Side-chain changes in a minibinder against a NUDIX hydrolase

A tyrosine on one of the target's loops gave this site its character, with side chains from the binder's second and third helices gathered around it. The target was a predicted NTP pyrophosphohydrolase of the NUDIX family from Betaproteobacteria, or possibly one domain of it, and the binder was an 84-residue minibinder. All structures and effects described here came from computation, and none from experiment.

Target sequence: MTANKLSCGLLVINERAELLLGHSTGSGHWDLPKGLIDEGEDPATCALREAREEFGLEFTPDRLVDLGRCAYYRGKDLHLFAVGTTSTETRPELCRCTSYFAHYSTGRQVPEVDGFAWIGDAQLPSVLAHSMRRLLLDKGLLAHARTLATSHEVSSPTC

Starting binder sequence: GVHYPDPELQRQYDAAGGLAFYEAYRESERRELLEAALAVLDDPEARPGYSEDVVRKILQELQEDADNEAEEEIERRLEEYLAQ

Predicted complex (target, then binder):
Amino acid sequence: MTANKLSCGLLVINERAELLLGHSTGSGHWDLPKGLIDEGEDPATCALREAREEFGLEFTPDRLVDLGRCAYYRGKDLHLFAVGTTSTETRPELCRCTSYFAHYSTGRQVPEVDGFAWIGDAQLPSVLAHSMRRLLLDKGLLAHARTLATSHEVSSPTC
Amino acid sequence: GVHYPDPELQRQYDAAGGLAFYEAYRESERRELLEAALAVLDDPEARPGYSEDVVRKILQELQEDADNEAEEEIERRLEEYLAQ
Repeated sequence: MTANKLSCGLLVINERAELLLGHSTGSGHWDLPKGLIDEGEDPATCALREAREEFGLEFTPDRLVDLGRCAYYRGKDLHLFAVGTTSTETRPELCRCTSYFAHYSTGRQVPEVDGFAWIGDAQLPSVLAHSMRRLLLDKGLLAHARTLATSHEVSSPTC
Repeated sequence: GVHYPDPELQRQYDAAGGLAFYEAYRESERRELLEAALAVLDDPEARPGYSEDVVRKILQELQEDADNEAEEEIERRLEEYLAQ
């Protein structure tokens, strides 16, 4: 109860520097795959699990670049990882969400993410939630992630 | 383009020419979220389908996206509601 809650997530960046985002059902924003860490789970495992559950993505741990843990909003921290990919390897039309909740206005079971797209700089400020826009754009985390993911993507794993 | 696994959403997106559908859809979803939040605060017993999990989901979405004083006030009131 004394520590901030932690969510973990994945910045998926393609050759055009676009982010793979999903529309959070029942909200006014698009988001990266993320969710609360399970007890005993390390952040990388959490980010990969959430990417699989919410986007249907299957990246291996060696693809991840650790961006660290940061404050997200009051009481909540976010630990992000970057993955460099291509629009050929990672395709929105193959994404799907297997995590469901009861929609607050209809009571129907709906997926947590109901749409997928590559989103670039022209649309990012308008589609991101306020807290995520602050973190990725205002504080510059996305620019940092793009640099690291491009370097990591072009290099084979060194080990 | 945007891919919606739900065929009806995909048809609506395709028919509207893309981004215009998204903007209208986003605004409708945001309005429904705020209305649900206000309904919980005004008369929680009038909405018996609103479990604690649903109220927590509403609060989480507001915490991520609130960007004006009115929405921040709704967020604070929901936090107080759940703390009881």

Besides surrounding that tyrosine, Tyr104, the starting binder laid its N-terminal loop along target Gly115 to Ala117, set its second helix against target His23 to Trp30, and reached target Tyr72, Tyr73 and His130 with its third. This design served as the first running best.

Applied to the running best, lysine in place of Pro5 was predicted to be binding-neutral. In the binder's N-terminal loop, the proline had rested on target Phe116. Lysine kept that contact and added hydrogen bonds to the backbone of target Cys95 and Asp114, but binder Tyr25 lost its hydrogen bond to Asp114 and binder Tyr4 changed partners. Gains and losses may have cancelled, and the proline stayed.

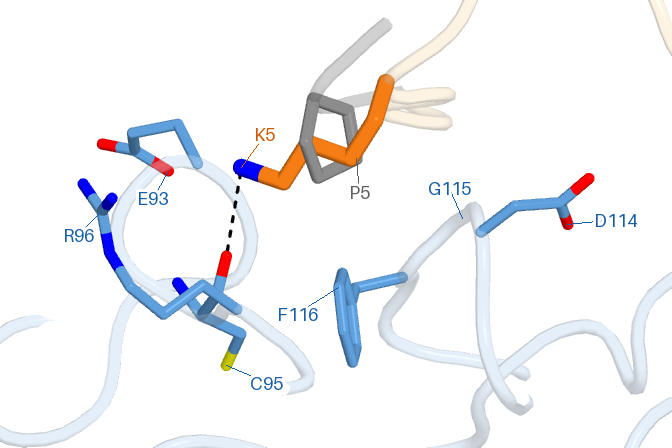
Lysine (orange) in place of binder Pro5 (gray), with target residues including Cys95, Asp114 and Phe116 in blue. These views use one predicted model apiece and draw its polar contacts as dashes; only those that persist from model to model count as bonds in the text.

As far as binding the target went, tyrosine in place of His3 was computed to be neutral. Either ring at this loop position lay against target Pro92 and Glu93, and the hydrogen bond to target Phe116 ran between backbones, needing no particular side chain. The change was not kept.

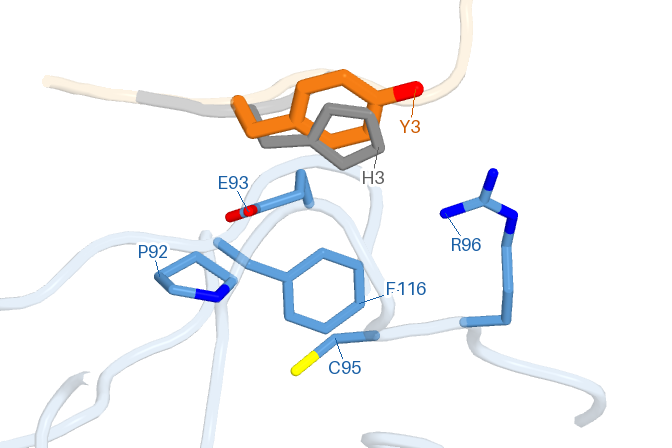
Tyrosine in place of binder His3, near target Pro92, Glu93 and Phe116.

The next change was phenylalanine in place of Glu61, and its predicted effect was a tighter hold on the target. The glutamate, on the third helix, had only grazed target Ser27 and His29. Phenylalanine packed against target Gly26, Ser27 and Tyr104, while binder Glu29 gained hydrogen bonds to target His23 and the Gly28 backbone. The ring probably filled a space between two target loops where a carboxylate would be costly to bury. This variant became the running best.

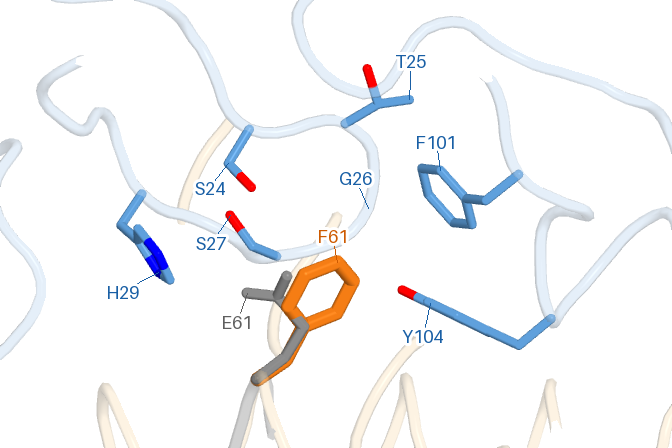
Phenylalanine in place of binder Glu61, with target Gly26, Ser27 and Tyr104.

Our calculations indicated that tyrosine in place of His3, now alongside Phe61, was neutral toward complex formation. The larger ring kept the histidine's contacts and also reached target Arg96, to no evident benefit. Histidine remained.

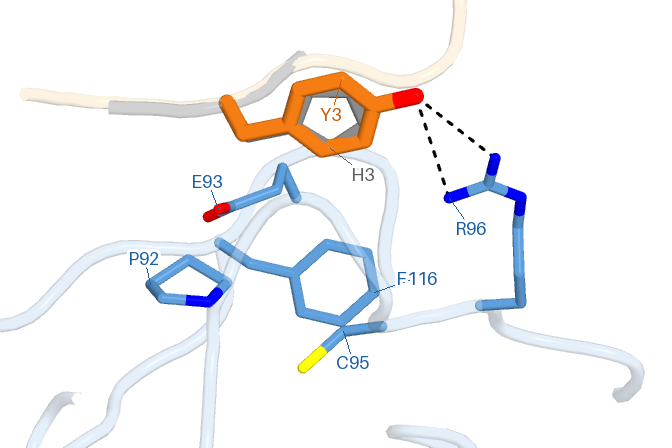
Tyrosine in place of binder His3, with target Pro92, Glu93 and Arg96.

Once arginine stood in place of Tyr25, predicted affinity was higher. In the running best, this tyrosine on the second helix had simply leaned on target His23. Arginine preserved the packing, hydrogen-bonded to His23 and formed a salt bridge with target Asp114, and the backbone of binder Glu29 gained a hydrogen bond to target Tyr104. A long, positive side chain suits a nearby carboxylate, although this comparison could not separate the arrival of arginine from the removal of tyrosine. The change was carried forward.

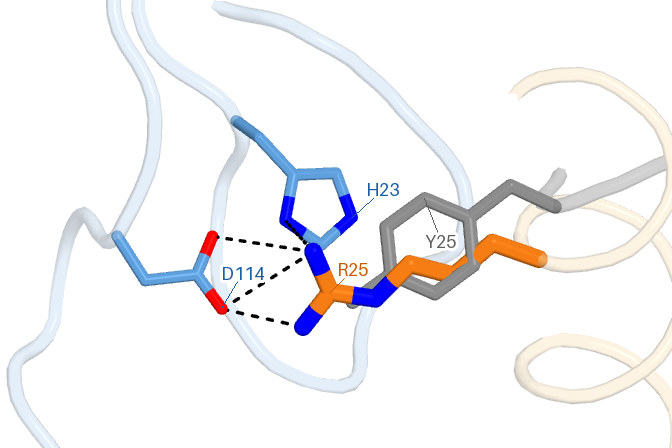
Arginine in place of binder Tyr25, with target His23 and Asp114.

Putting leucine in place of Glu29 was expected to make binding weaker. From the second helix, the glutamate had hydrogen-bonded to target His23 and to the backbone of Gly26 and Gly28. Leucine, whose side chain cannot form such bonds, touched only target Ser27, and binder Arg25 lost its hold on His23 as well. The exposed backbone of this glycine-rich loop appeared to need a polar partner, and the variant was set aside.

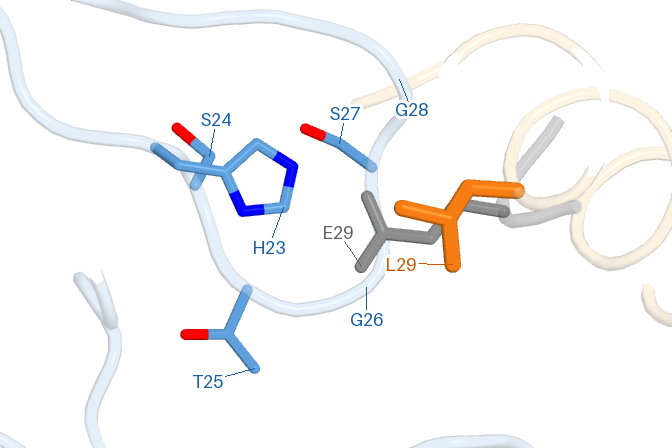
Leucine in place of binder Glu29, beside target His23 through Gly28.

Applied to the running best, asparagine in place of Pro5 disfavored binding in the model. It made a backbone hydrogen bond with target Asp114 but gave up the packing on target Phe116, and binder Leu9 lost contact with Asp114. Lysine had made the same bond while still covering Phe116, so lost packing was the likelier cause. Proline was retained.

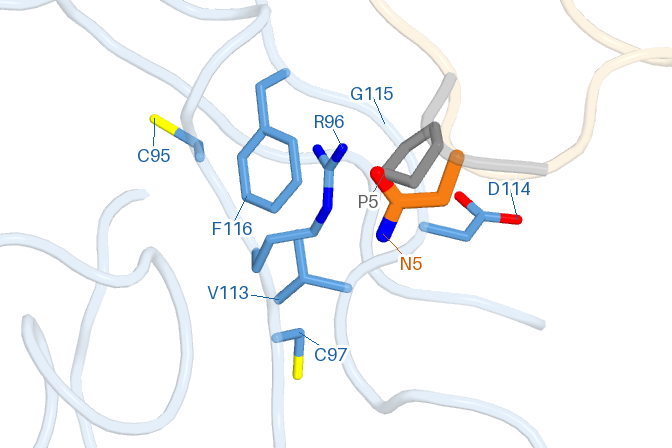
Asparagine in place of binder Pro5, with target Asp114, Gly115 and Phe116.

For binding the target, valine in place of Tyr22 was predicted to be beneficial. The tyrosine, on the second helix, had lain against target Trp30 and Val127, whereas valine touched Trp30 alone. The contacts did not explain the gain, though a compact nonpolar group may have fitted more easily beside the tryptophan. Val22 joined Phe61 and Arg25 in the running best.

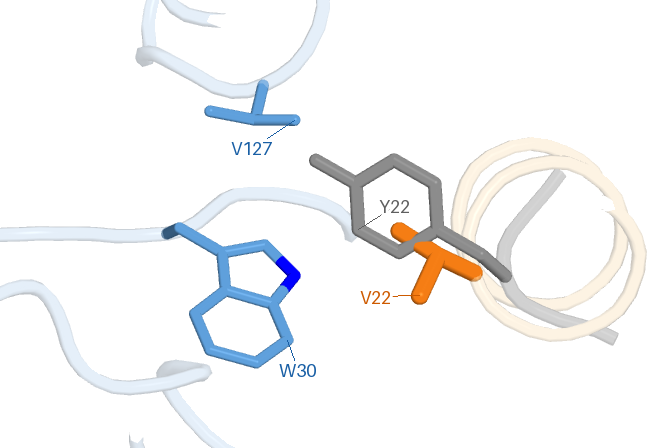
Valine in place of binder Tyr22, with target Trp30 and Val127.

With phenylalanine in place of His3, the binder's computed hold was neither tighter nor looser. The new residue kept the contacts with target Pro92, Glu93 and Phe116 and added one with Arg96. The polar atoms of the histidine ring therefore seemed to matter little, and the running best was unaltered.

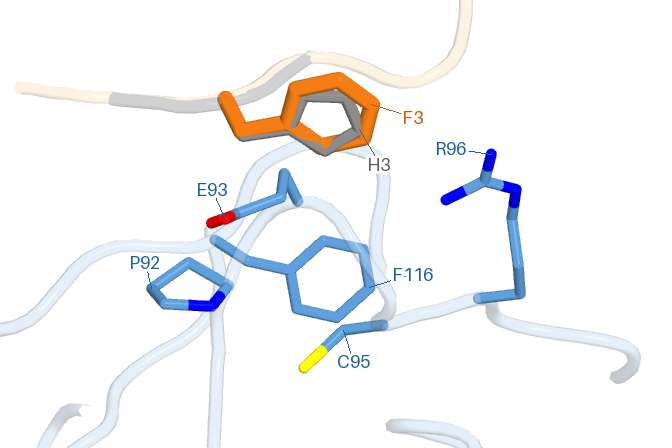
Phenylalanine in place of binder His3, near target Pro92, Glu93 and Arg96.

Our calculations indicated that valine in place of Arg25 was neutral toward complex formation. Valine scarcely reached target His23, the salt bridge to target Asp114 disappeared, and binder Arg26 lost its hydrogen bond to the backbone of target Ser126. That these losses cost so little suggested that the earlier gain at position 25 owed more to removing tyrosine than to arginine's polar contacts. Arginine nevertheless stayed.

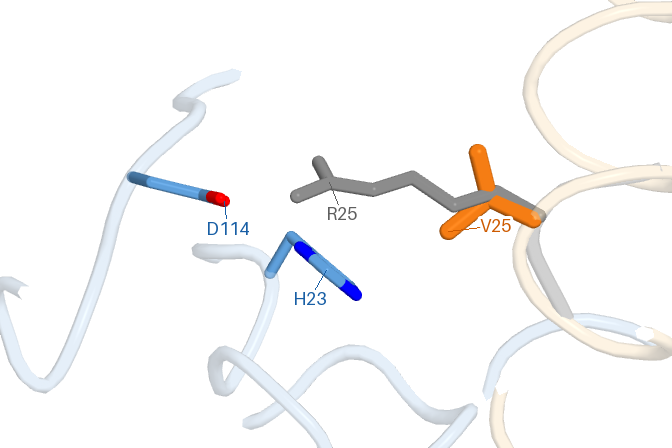
Valine in place of binder Arg25, with target His23 and Asp114.

Once isoleucine stood in place of Gln63, predicted affinity was lower. Near the end of the third helix, glutamine had both packed against target Tyr73 and hydrogen-bonded to it. Isoleucine kept only the packing, and binder Glu64 lost contact with target His29. Since that second loss also occurred in a neutral variant, the missing hydrogen bond was the more plausible cause. The change was dropped.

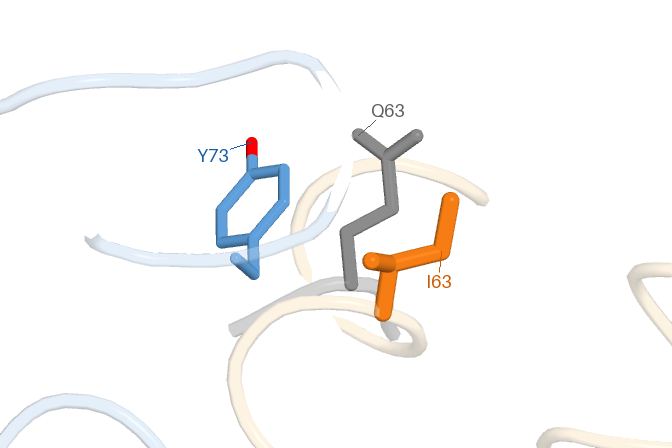
Isoleucine in place of binder Gln63, beside target Tyr73.

Introducing threonine in place of Glu29 was expected to weaken binding. Threonine lay against target Gly26, Ser27 and Gly28 but made none of the glutamate's hydrogen bonds, and binder Val22 and Arg25 lost their packing on target Trp30 and His23, respectively. Taken with the leucine result, this implied that the position needed reach as well as polarity, and perhaps the charge itself. Glutamate was kept.

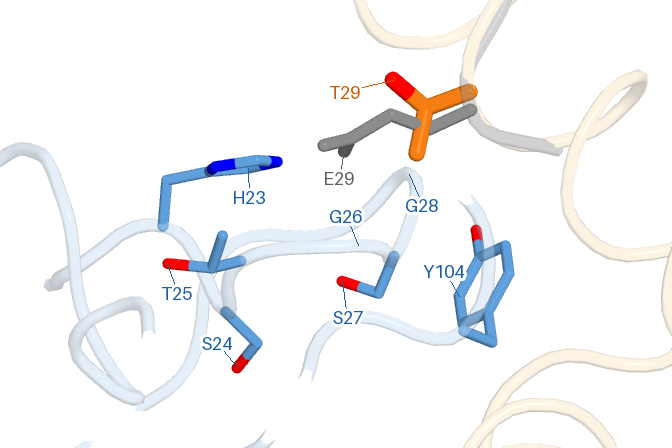
Threonine in place of binder Glu29, with target His23 through Gly28 and Tyr104.

Applied to the running best, valine in place of Glu75 was modelled as binding-neutral. It removed a salt bridge between the fourth helix and target Arg74. Ion pairs open to water often contribute little, and binder Glu79 also paired with that arginine, which may have covered the loss. The variant was not adopted.

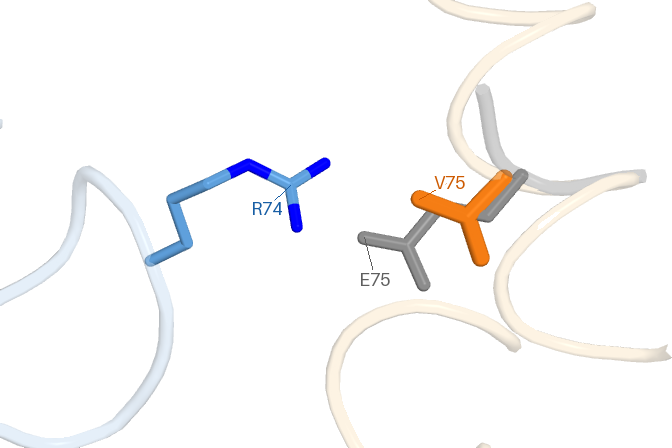
Valine in place of binder Glu75, near target Arg74.

As far as predicted binding went, tyrosine in place of His3 was again neutral, this time with Val22 and Arg25 present. Packing on target Pro92 and Glu93 and the backbone bond to Phe116 were as before, and histidine stayed.

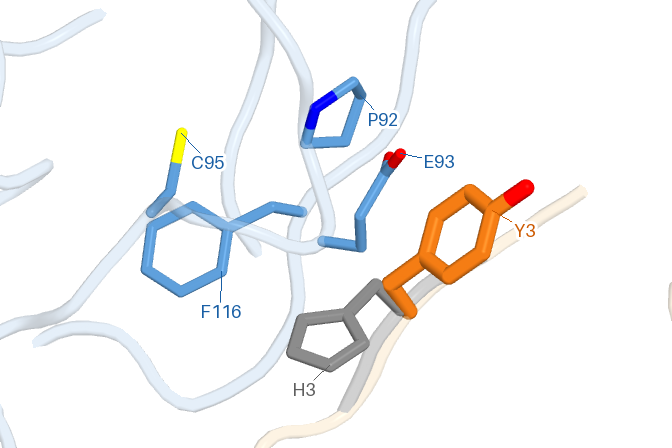
Tyrosine in place of binder His3, with target Pro92, Glu93, Cys95 and Phe116.

Serine in place of Glu32 left the computed hold on the target neither tighter nor looser. This glutamate on the second helix had merely brushed target His103, Tyr104 and Ser105, and serine stayed at the fringe of the latter two. There was apparently little to lose, and the change was not carried forward.

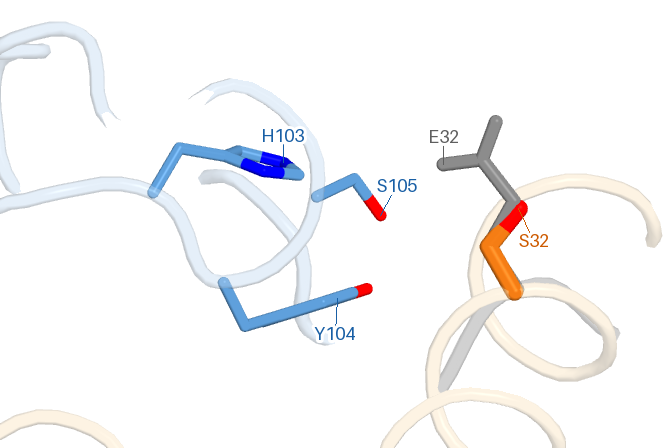
Serine in place of binder Glu32, with target His103, Tyr104 and Ser105.

Our calculations indicated that valine in place of Leu33 neither favored nor disfavored complex formation. Both side chains met target Tyr104 from the second helix, so the smaller one seemed sufficient. Elsewhere, binder Glu64 traded its packing on target His29 and its hydrogen bond to Tyr72 for a backbone bond with His130. Leucine remained.

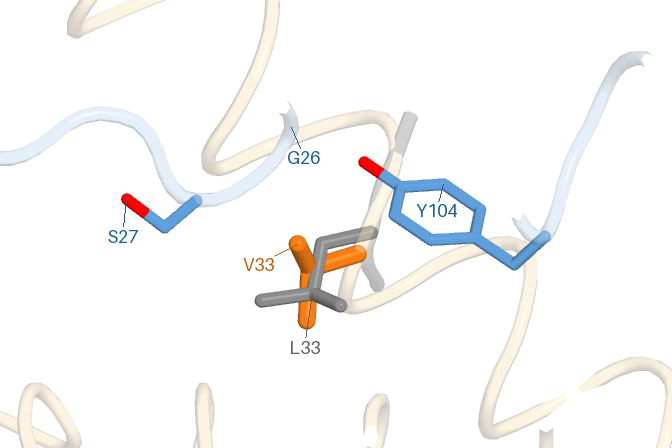
Valine in place of binder Leu33, with target Gly26, Ser27 and Tyr104.

The best design overall carried valine in place of Tyr22, arginine in place of Tyr25 and phenylalanine in place of Glu61. It was predicted to bind far better than the starting design, and its interface was modelled with confidence.

Final binder sequence: GVHYPDPELQRQYDAAGGLAFVEARRESERRELLEAALAVLDDPEARPGYSEDVVRKILQFLQEDADNEAEEEIERRLEEYLAQ

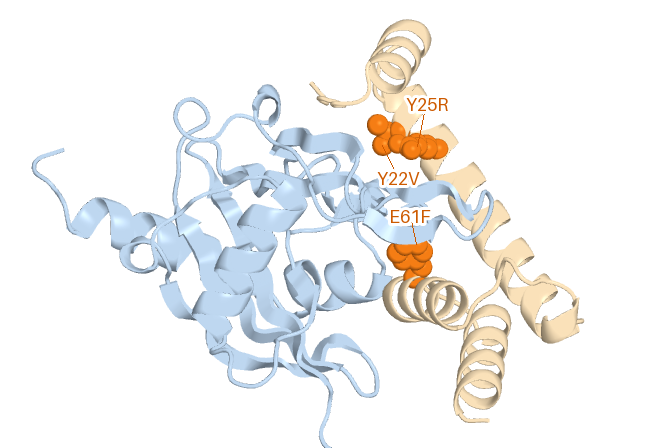
The final complex, with the target in pale blue, the binder in pale orange and the side chains that differ from the start as orange spheres.

The predictions favored a binder that enclosed target Tyr104 in nonpolar side chains, from positions 33, 36, 54 and 58, with phenylalanine at 61 spanning the gap to the glycine-rich loop. They favored glutamate at binder position 29 to hydrogen-bond with that loop and target His23, glutamine at 63 for target Tyr73, and a residue at 5 that packed on target Phe116. Compact valine suited position 22 beside target Trp30, and either arginine or valine served at 25. Binder Arg26 and Glu64 also made polar contacts, the latter a salt bridge with target Lys34, but neither was varied. Positions 3, 32 and 75 tolerated the changes tried. The predictions argued against tyrosine at 22 or 25, glutamate at 61, asparagine at 5, and side chains too short or too nonpolar to keep the hydrogen bonds at 29 and 63.